# Nanobody design against an AbiTii domain-containing protein

The target was an AbiTii domain-containing protein from Sphingobacteriaceae.

Target sequence: MSSNHIFFLQEVINDLIKTDGSIEPALFKLNYFARLIKNQELLDYTDAEINGYKGKEPPGYRKAIATLTVTLQSGAYSQIKEVPISMLEEPFNTHFLYQGVYEGIKVIESMGLKSHKNDSPLIRVDLPLEMIPYIQPAALKLYRSNISIQVVGAMITANANIIIQIPSTVKSKLLAFCMELADHFGYDIEIKSFNEKQTVNNHFVTNYIKNEITNNGDGNVNNTGNDSNLEATIAVKAPD

Starting nanobody, numbered sequentially along the chain: EVQLVESGGGLVQAGGSLRLSCVASGIILSNNAIAWYRQPPGNERDWVATIFGGFTFYADSVKGRFTVSRDNAKNTLYLQMNSLEPEDTATYYCWDQKNKIWGQGTLVTVSS

Backbone model:
């Protein structure tokens, strides 16, 4: 179908630079742009940011540094102690280093408004009891005295400041993307002209998304599934 | 409203296979621990398997025969049961650790 549609990149930029606005309108406009230029990478990215990361790992900017805490019990006494995640055996020493935020951007923006300036907001994930045997050796190594100590619970926590940071990070990355698009294609992008060189132009867009937006290094955590059929890779025995 | 609904139970001969499903509504499965339990007739519920993130955990009695998996897009947990034996006869339940919610159960009967 021949289309003379013009995509007005400035409208996306205007959404992104609003101080009080949601970034969701910009994401919808870029989702629409992805459909017009038939770019699957941009479509998948904008869809995930709008609707949440279902069946795949979120980008590094959605991952917060995690803390493992355990409940140690000795007789009638218990206390909560930190165990460095790096002391766990593979793959847990890598898997739990970061806690991902999977929710869509509007939910995250709402969470940020409710948090206000909470001094110690925490994201918490209670670990199943089946994880205790993989945690207990590290906990005993750190805290063992001649008193019998047992791990009876564990949780992963992360500082919820990431909830405030995610929208700002997405805004910054999308603005940089828009400026790169403007440099290559201008502010008034004629879809017909773009699609006449669709393979070359989409190679540029796809590489930008992969290299500059989603594959930003040190926060990425490999897990066992990247699609809707996430399969577990480690079968373990239940705790007692 | 948060609910878990199991399905896929039925009658099967020893050595056979079944796949159970647990469909969740109002629950986000991707970062929650969900488990399968079973209750043999006249007995207490026994733990069968748990999925948490990309990790699975199995009771010794089912290890190697049962596989748990998750489809986050369909918000569904699966239990694939192979090499079934009469001792596997039970009502199978899924359980959500975070919300502490049980499903209604699905009956599996394994005949000799």

All structures and effects on binding were computed from a model's assessment of the interface, and none was measured.

## p.Ser30Gly, p.Phe52Leu and p.Phe55Leu

Once p.Ser30Gly, p.Phe52Leu and p.Phe55Leu were introduced, the predicted interaction with the target weakened sharply. In the binder's CDR2 loop, Phe52 had rested against target Phe96, Val125, Leu127 and Pro128, and Phe55 against target Pro91, Phe92, His95, Phe96 and Ile234. Binder Ser30 had only grazed target Tyr102. No reliable pose remained, perhaps because leucines covered these nonpolar patches less fully than rings. The starting design stayed the incumbent.

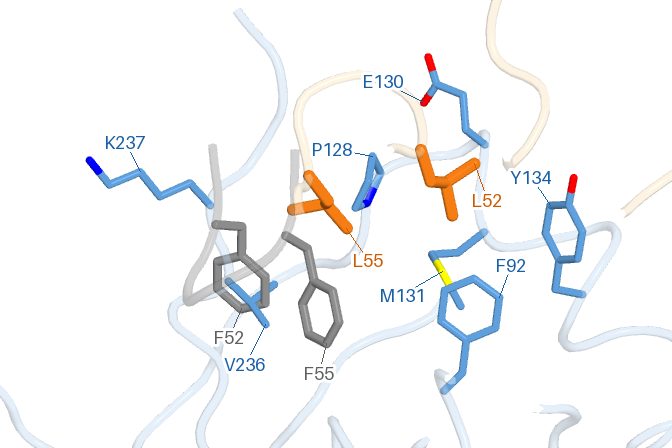
Binder p.Phe55Leu and p.Phe52Leu, old side chains gray and new ones orange, with target Phe92, Pro128, Met131 and Val236 in blue. Only one of the repeated predictions is pictured each time, with dashes for its possible hydrogen bonds; only those that persist from model to model count as bonds in the text.

## p.Phe52Gly, p.Thr56Asn and p.Gln97Lys

For p.Phe52Gly, p.Thr56Asn and p.Gln97Lys, the computed consequence was much worse binding. The model could not place this design with confidence. Glycine removed the ring at binder position 52, a plausible cause, but the other changes also affected contact sites: binder Thr56 had hydrogen-bonded to the target backbone at Ile234 and Val236, and binder Gln97 at Asp126.

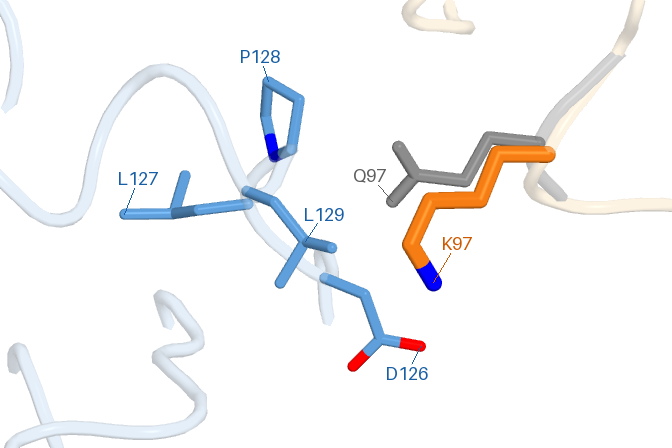
Binder p.Gln97Lys with target Asp126, Leu127, Pro128 and Leu129.

## p.Asn31Thr

Modeled next was p.Asn31Thr, and it appeared to impair binding. Binder Asn31, in CDR1, had brushed target Gln99, Tyr102 and Val125, whereas threonine brushed only Val125. The pose shifted, with binder Phe55 losing target Ile234 and binder Phe57 trading target Val236 for Ile234. Threonine's branch near the backbone may have changed how the loop sat.

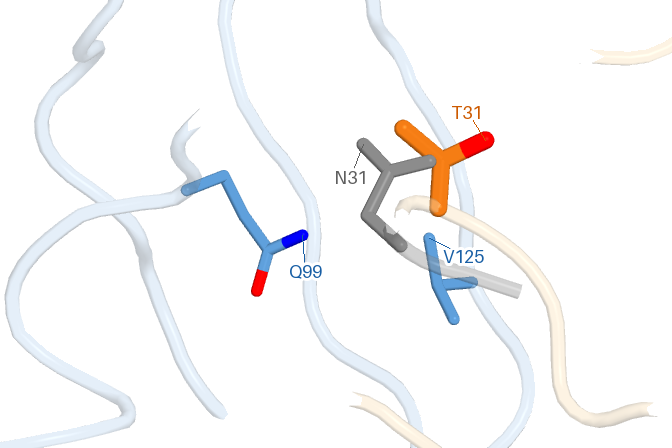
Binder p.Asn31Thr with target Gln99 and Val125.

## p.Phe57Trp and p.Tyr58Trp

With p.Phe57Trp and p.Tyr58Trp in place, the predicted interaction became far weaker. Binder Phe57 had lain against target Glu130, Met131 and Val236, and binder Tyr58 against target Ala235. No trustworthy complex emerged. Adjacent tryptophans may have been too bulky here, though neither was tried alone.

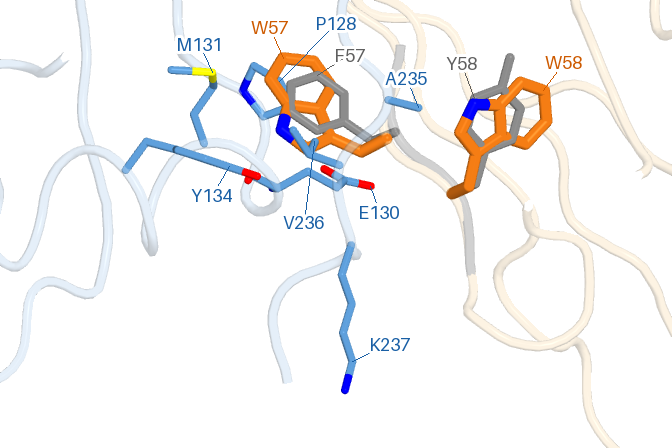
Binder p.Phe57Trp and p.Tyr58Trp with target Glu130, Met131, Ala235 and Val236.

## p.Asn31Val, p.Thr50Asp and p.Thr56Ser

The consequence of p.Asn31Val, p.Thr50Asp and p.Thr56Ser was a large drop in predicted binding. Binder Thr50 had touched target Pro128 and hydrogen-bonded to target Glu130, so an aspartate there would probably have faced a like charge. That repulsion remained an inference, since the pose was uncertain and the changes came together.

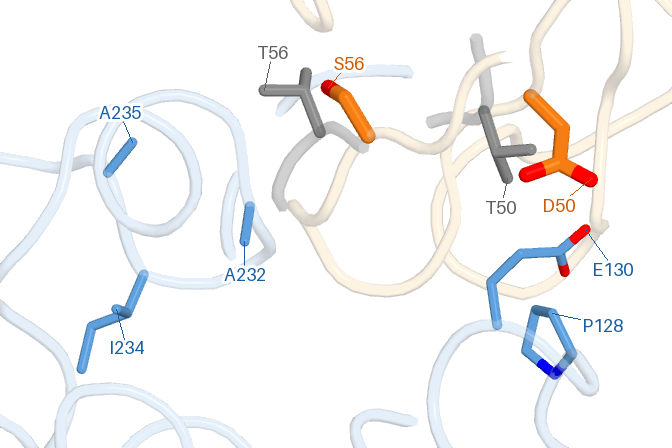
Binder p.Thr50Asp and p.Thr56Ser with target Pro128, Glu130 and Ile234.

## p.Gly53Arg

This design modeled p.Gly53Arg, which appeared to enhance binding. Binder Gly53, in CDR2, had made only glancing contact with target Leu230. Arginine lay against target Phe96 and hydrogen-bonded to target Gln99. Its long aliphatic stem and polar tip seemed suited to a spot where an aromatic surface met an amide. This design became the incumbent.

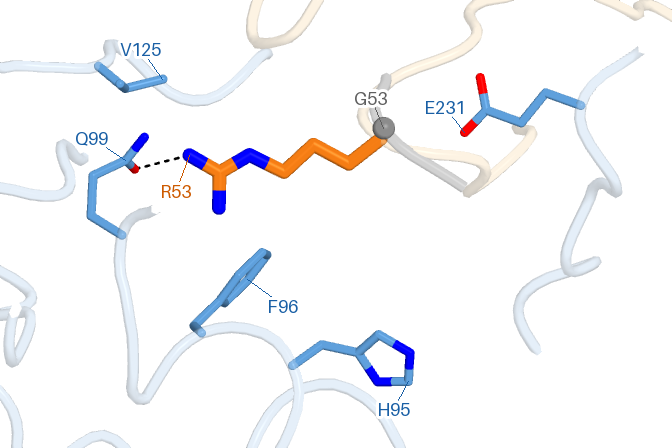
Binder p.Gly53Arg with target His95, Phe96 and Gln99.

## p.Gln97Tyr

Once p.Gln97Tyr was introduced, the computed interaction weakened greatly. In the incumbent, Gln97 of the binder's CDR3 hydrogen-bonded to the backbone of target Leu127 and leaned on target Pro128. With tyrosine the model found no dependable arrangement, suggesting that a large, rigid ring could not replace an amide so close to the target backbone.

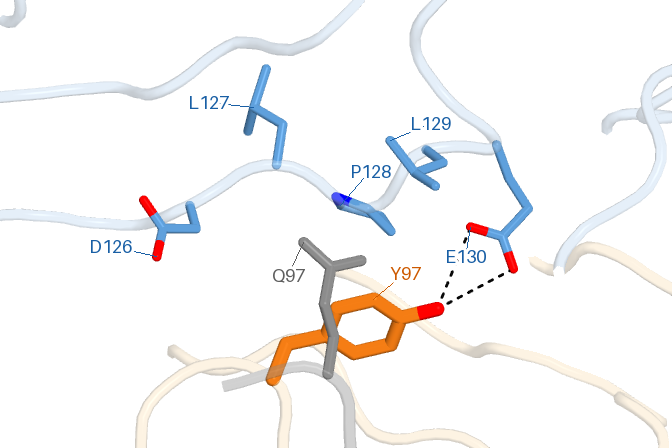
Binder p.Gln97Tyr with target Asp126, Leu127 and Pro128.

## p.Gly54Ile

For p.Gly54Ile, the predicted consequence was far poorer binding. Binder Gly54 had skimmed the target from Glu231 to Ile234, and with isoleucine the pose became uncertain. There may have been no room for a branched side chain, or CDR2 may have needed a backbone conformation that glycine adopts easily.

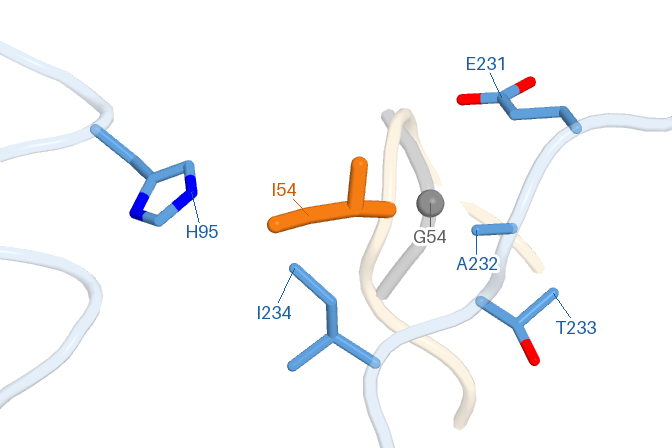
Binder p.Gly54Ile with target Glu231, Ala232, Thr233 and Ile234.

## p.Ile51Val, p.Phe52Asn and p.Phe55Tyr

Modeled together, p.Ile51Val, p.Phe52Asn and p.Phe55Tyr appeared to impair binding severely. No convincing pose was found. Binder Ile51 had made no stable target contact, so suspicion fell on the other changes: asparagine offered a polar group to the patch around target Leu127, and tyrosine added a hydroxyl to the ring that had met target Phe92 and Phe96.

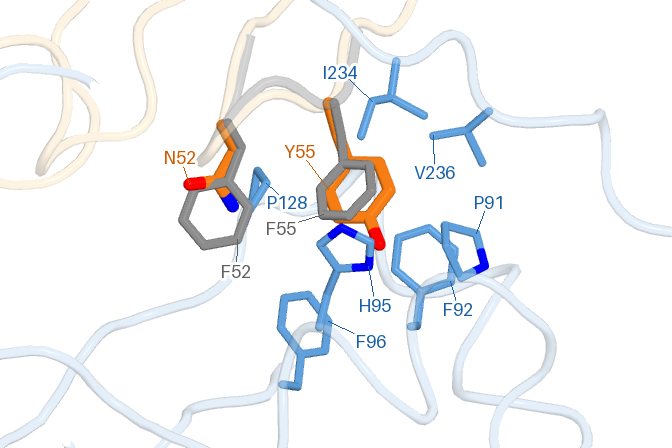
Binder p.Phe55Tyr and p.Phe52Asn with target Phe92, His95, Phe96 and Pro128.

## p.Ala33Val, p.Phe55His and p.Thr56Ser

After p.Ala33Val, p.Phe55His and p.Thr56Ser were introduced, the predicted interaction weakened. In a shifted pose, binder His55 kept target Pro91, Phe92, His95 and Phe96 and hydrogen-bonded to His95, but lost target Ile234 and Val236. Binder Ala33 had touched target Pro128, and binder Thr56 had touched target Thr233 and paired with the Ile234 backbone. Neither replacement held a lasting contact, and the new hydrogen bond apparently did not offset these losses.

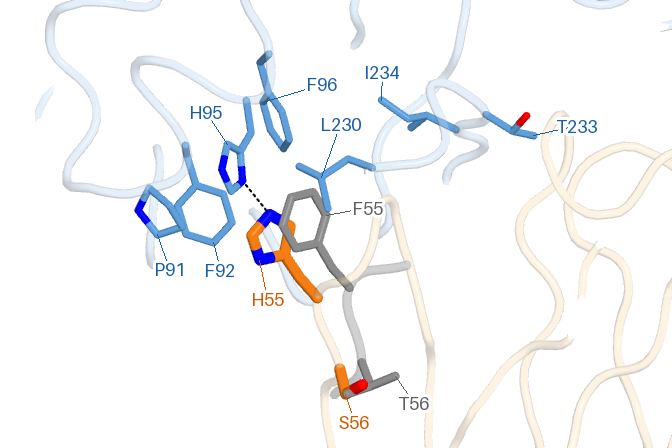
Binder p.Phe55His and p.Thr56Ser with target Phe92, His95, Thr233 and Ile234.

## p.Gly54Leu and p.Phe55Leu

The consequence of p.Gly54Leu and p.Phe55Leu was much worse computed binding. The binder could not be placed reliably. Bulk at its position 54 might have been enough, as with isoleucine, though losing the ring that faced target Phe92 and Phe96 could also have contributed.

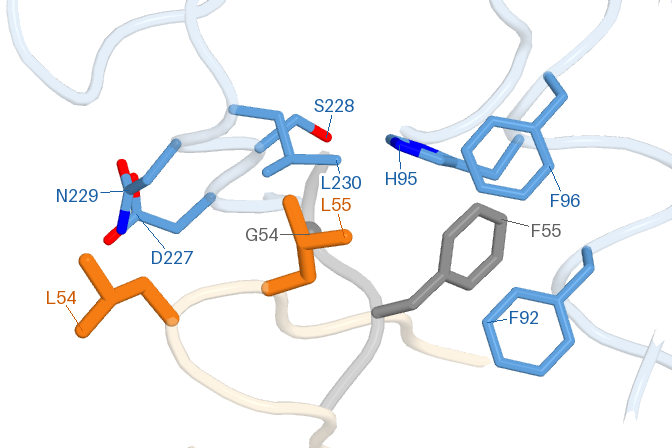
Binder p.Phe55Leu and p.Gly54Leu with target Phe92, His95, Phe96 and Leu230.

## p.Gln97Asn and p.Lys98Asn

Modeled here were p.Gln97Asn and p.Lys98Asn, and they appeared to enhance binding. Binder Asn97 gave up glutamine's contact with target Pro128 but hydrogen-bonded to the target backbone at Asp126 as well as Leu127. Binder Asn98 bonded to the backbone of target Arg124 and Asp126, where lysine had made no lasting contact. Short amides seemed to suit this strand, although binder Asn72 lost contact with target Gly55. Both changes joined Arg53 in the incumbent.

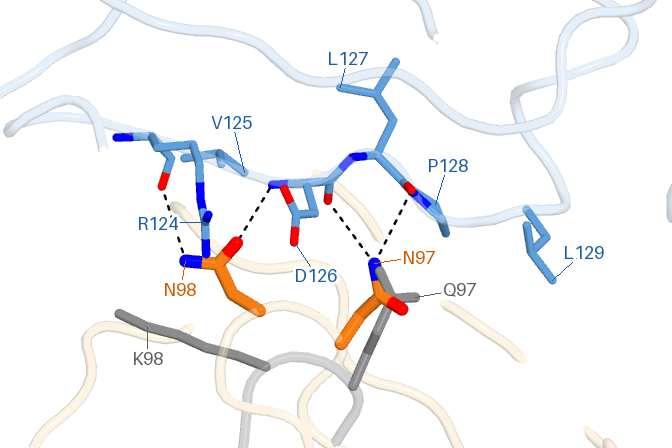
Binder p.Gln97Asn and p.Lys98Asn with target Arg124, Asp126 and Leu127.

## p.Asn31Gln and p.Phe57Tyr

Once p.Asn31Gln and p.Phe57Tyr were introduced, the predicted interaction weakened sharply. Binder Asn31 had by now hydrogen-bonded to target Gln99 and rested on target Tyr102, whereas glutamine merely lay against Gln99. Binder Tyr57 kept phenylalanine's partners. Binder residues 28 to 30 gained contacts while binder Phe55 lost target Ile234, so the contacts did not explain the size of the drop.

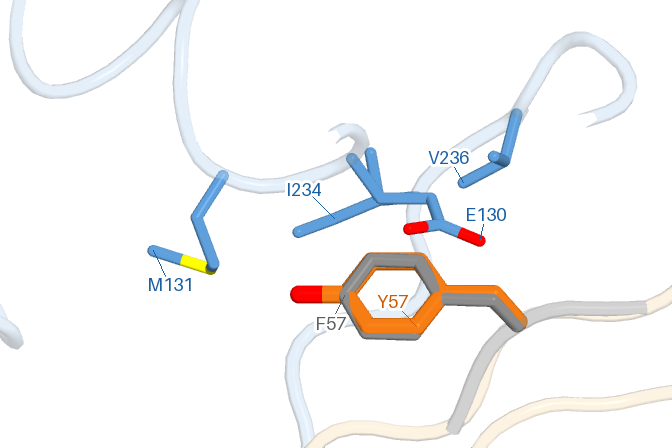
Binder p.Phe57Tyr with target Glu130, Met131, Ile234 and Val236.

## p.Gly54Leu, p.Phe55Ile and p.Phe57Ser

For p.Gly54Leu, p.Phe55Ile and p.Phe57Ser, the consequence was a steep fall in predicted binding. The pose moved, and binder Leu54 only grazed the target. Binder Ile55 retained just target Phe92, and binder Ser57 just target Val236. New hydrogen bonds from binder Arg53 to the backbone of target His95 and Tyr98 apparently could not make up for the lost aromatic packing.

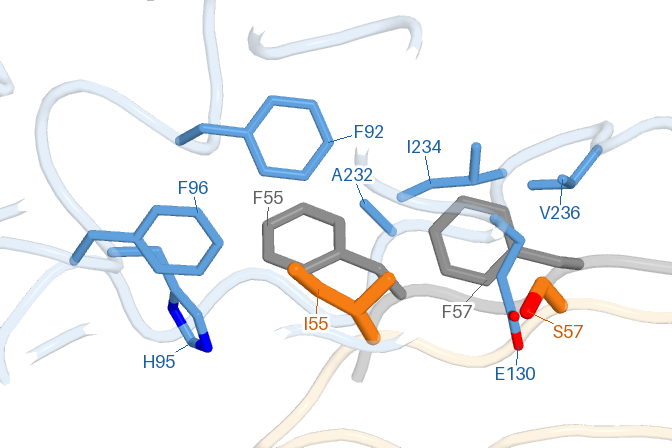
Binder p.Phe55Ile and p.Phe57Ser with target Phe92, Phe96, Glu130 and Val236.

## p.Phe52Gly, p.Arg53Tyr and p.Phe55Val

This design modeled p.Phe52Gly, p.Arg53Tyr and p.Phe55Val, which appeared to impair binding greatly. In an altered pose, binder Gly52 scarcely reached target Met131, and binder Val55 held only target Pro91 and Phe92. Binder Tyr53 kept target Phe96 and made a backbone hydrogen bond to target His95, but lacked arginine's bond to target Gln99. Reduced nonpolar contact was a likely contributor.

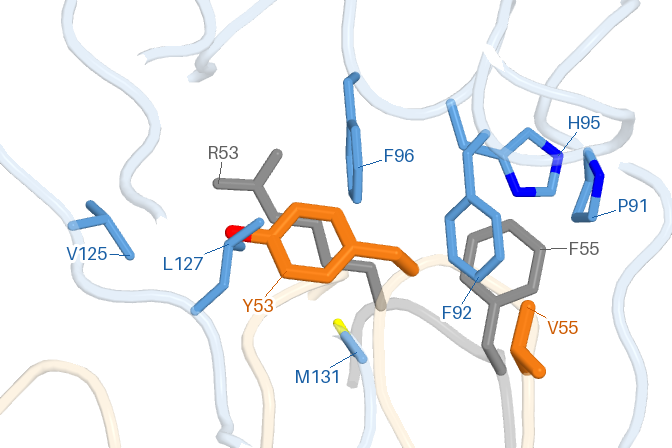
Binder p.Arg53Tyr and p.Phe55Val with target Pro91, Phe92, His95 and Phe96.

## p.Asn32Asp

With p.Asn32Asp introduced, the predicted interaction persisted essentially unaltered. Binder Asn32 had only brushed target Val125, and aspartate made no sustained contact, so the position seemed peripheral enough to tolerate a charge. The incumbent stayed as it was.

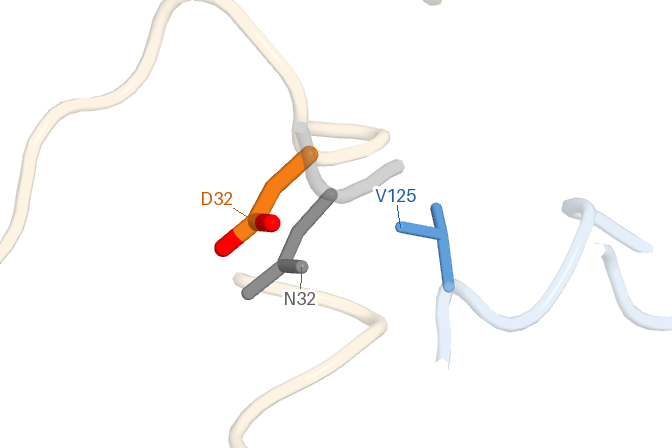
Binder p.Asn32Asp with target Val125.

## p.Ile28Leu, p.Ser30Glu and p.Asn32Asp

The consequence of p.Ile28Leu, p.Ser30Glu and p.Asn32Asp was improved predicted binding. Binder Leu28 kept isoleucine's contacts with target Tyr102 and Glu103 and added target Lys54. Binder Glu30 settled against target Tyr102, which serine had only grazed, and hydrogen-bonded to the backbone of target Gly55. Binder Asn31 switched its hydrogen bond from target Gln99 to the Gly100 backbone, and binder Asn97 lost its bond to target Leu127.

Binder Asp32 again held no contact and had been neutral alone, so the gain probably came from Leu28, Glu30 or both reaching further across the target's loops. All three changes entered the incumbent.

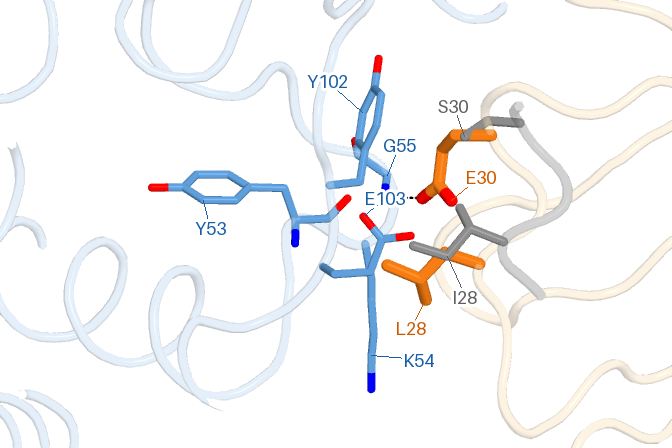
Binder p.Ile28Leu and p.Ser30Glu with target Lys54, Gly55, Tyr102 and Glu103.

## The best design

The best design carried p.Ile28Leu, p.Ser30Glu, p.Asn32Asp, p.Gly53Arg, p.Gln97Asn and p.Lys98Asn, and was predicted to bind far better than the starting nanobody. Its confidently modeled interface also included salt bridges from binder Arg70 to target Glu231 and from binder Lys100 to target Asp126.

Final sequence: EVQLVESGGGLVQAGGSLRLSCVASGILLENDAIAWYRQPPGNERDWVATIFRGFTFYADSVKGRFTVSRDNAKNTLYLQMNSLEPEDTATYYCWDNNNKIWGQGTLVTVSS

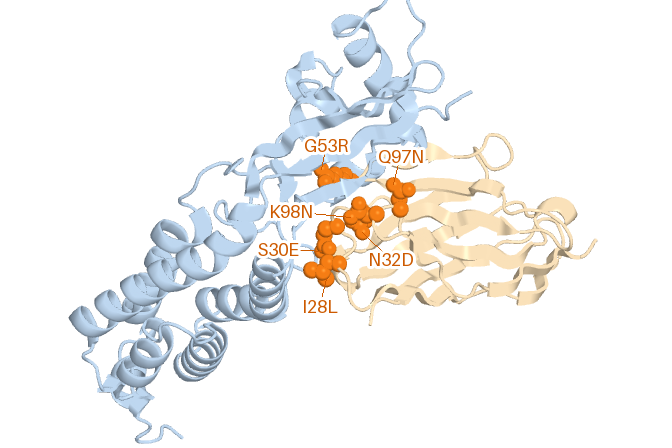
The whole final complex, with the target pale blue, the binder pale orange and side chains that differ from the start as orange spheres.

## What the predictions favored

The predictions favored an aromatic core in the binder's CDR2: Phe52 against target Phe96, Val125, Leu127 and Pro128, Phe55 between the target's Pro91 to Phe96 helix and its Ile234 strand, and Phe57 against target Glu130, Met131 and Val236. Every design that replaced one of these rings fared worse, although none was changed alone. Around them, the best design kept binder Ala33 on target Pro128, binder Trp47 and Thr50 at target Glu130, and binder Thr56 paired with the backbone of target Ile234 and Val236.

At the rim, the predictions favored side chains that reached additional partners. Binder Arg53, bonding to target Gln99, was the only gain traced to a single change. Asparagines at binder positions 97 and 98 were favored as a pair along the target backbone at Arg124 and Asp126, as were binder Leu28 and Glu30 around target Tyr102.

Single changes argued against bulk at binder position 54, a large ring at 97 and threonine in place of Asn31. Combined changes argued, less directly, against an acid at binder position 50 and against shrinking, enlarging or adding polarity to the core phenylalanines.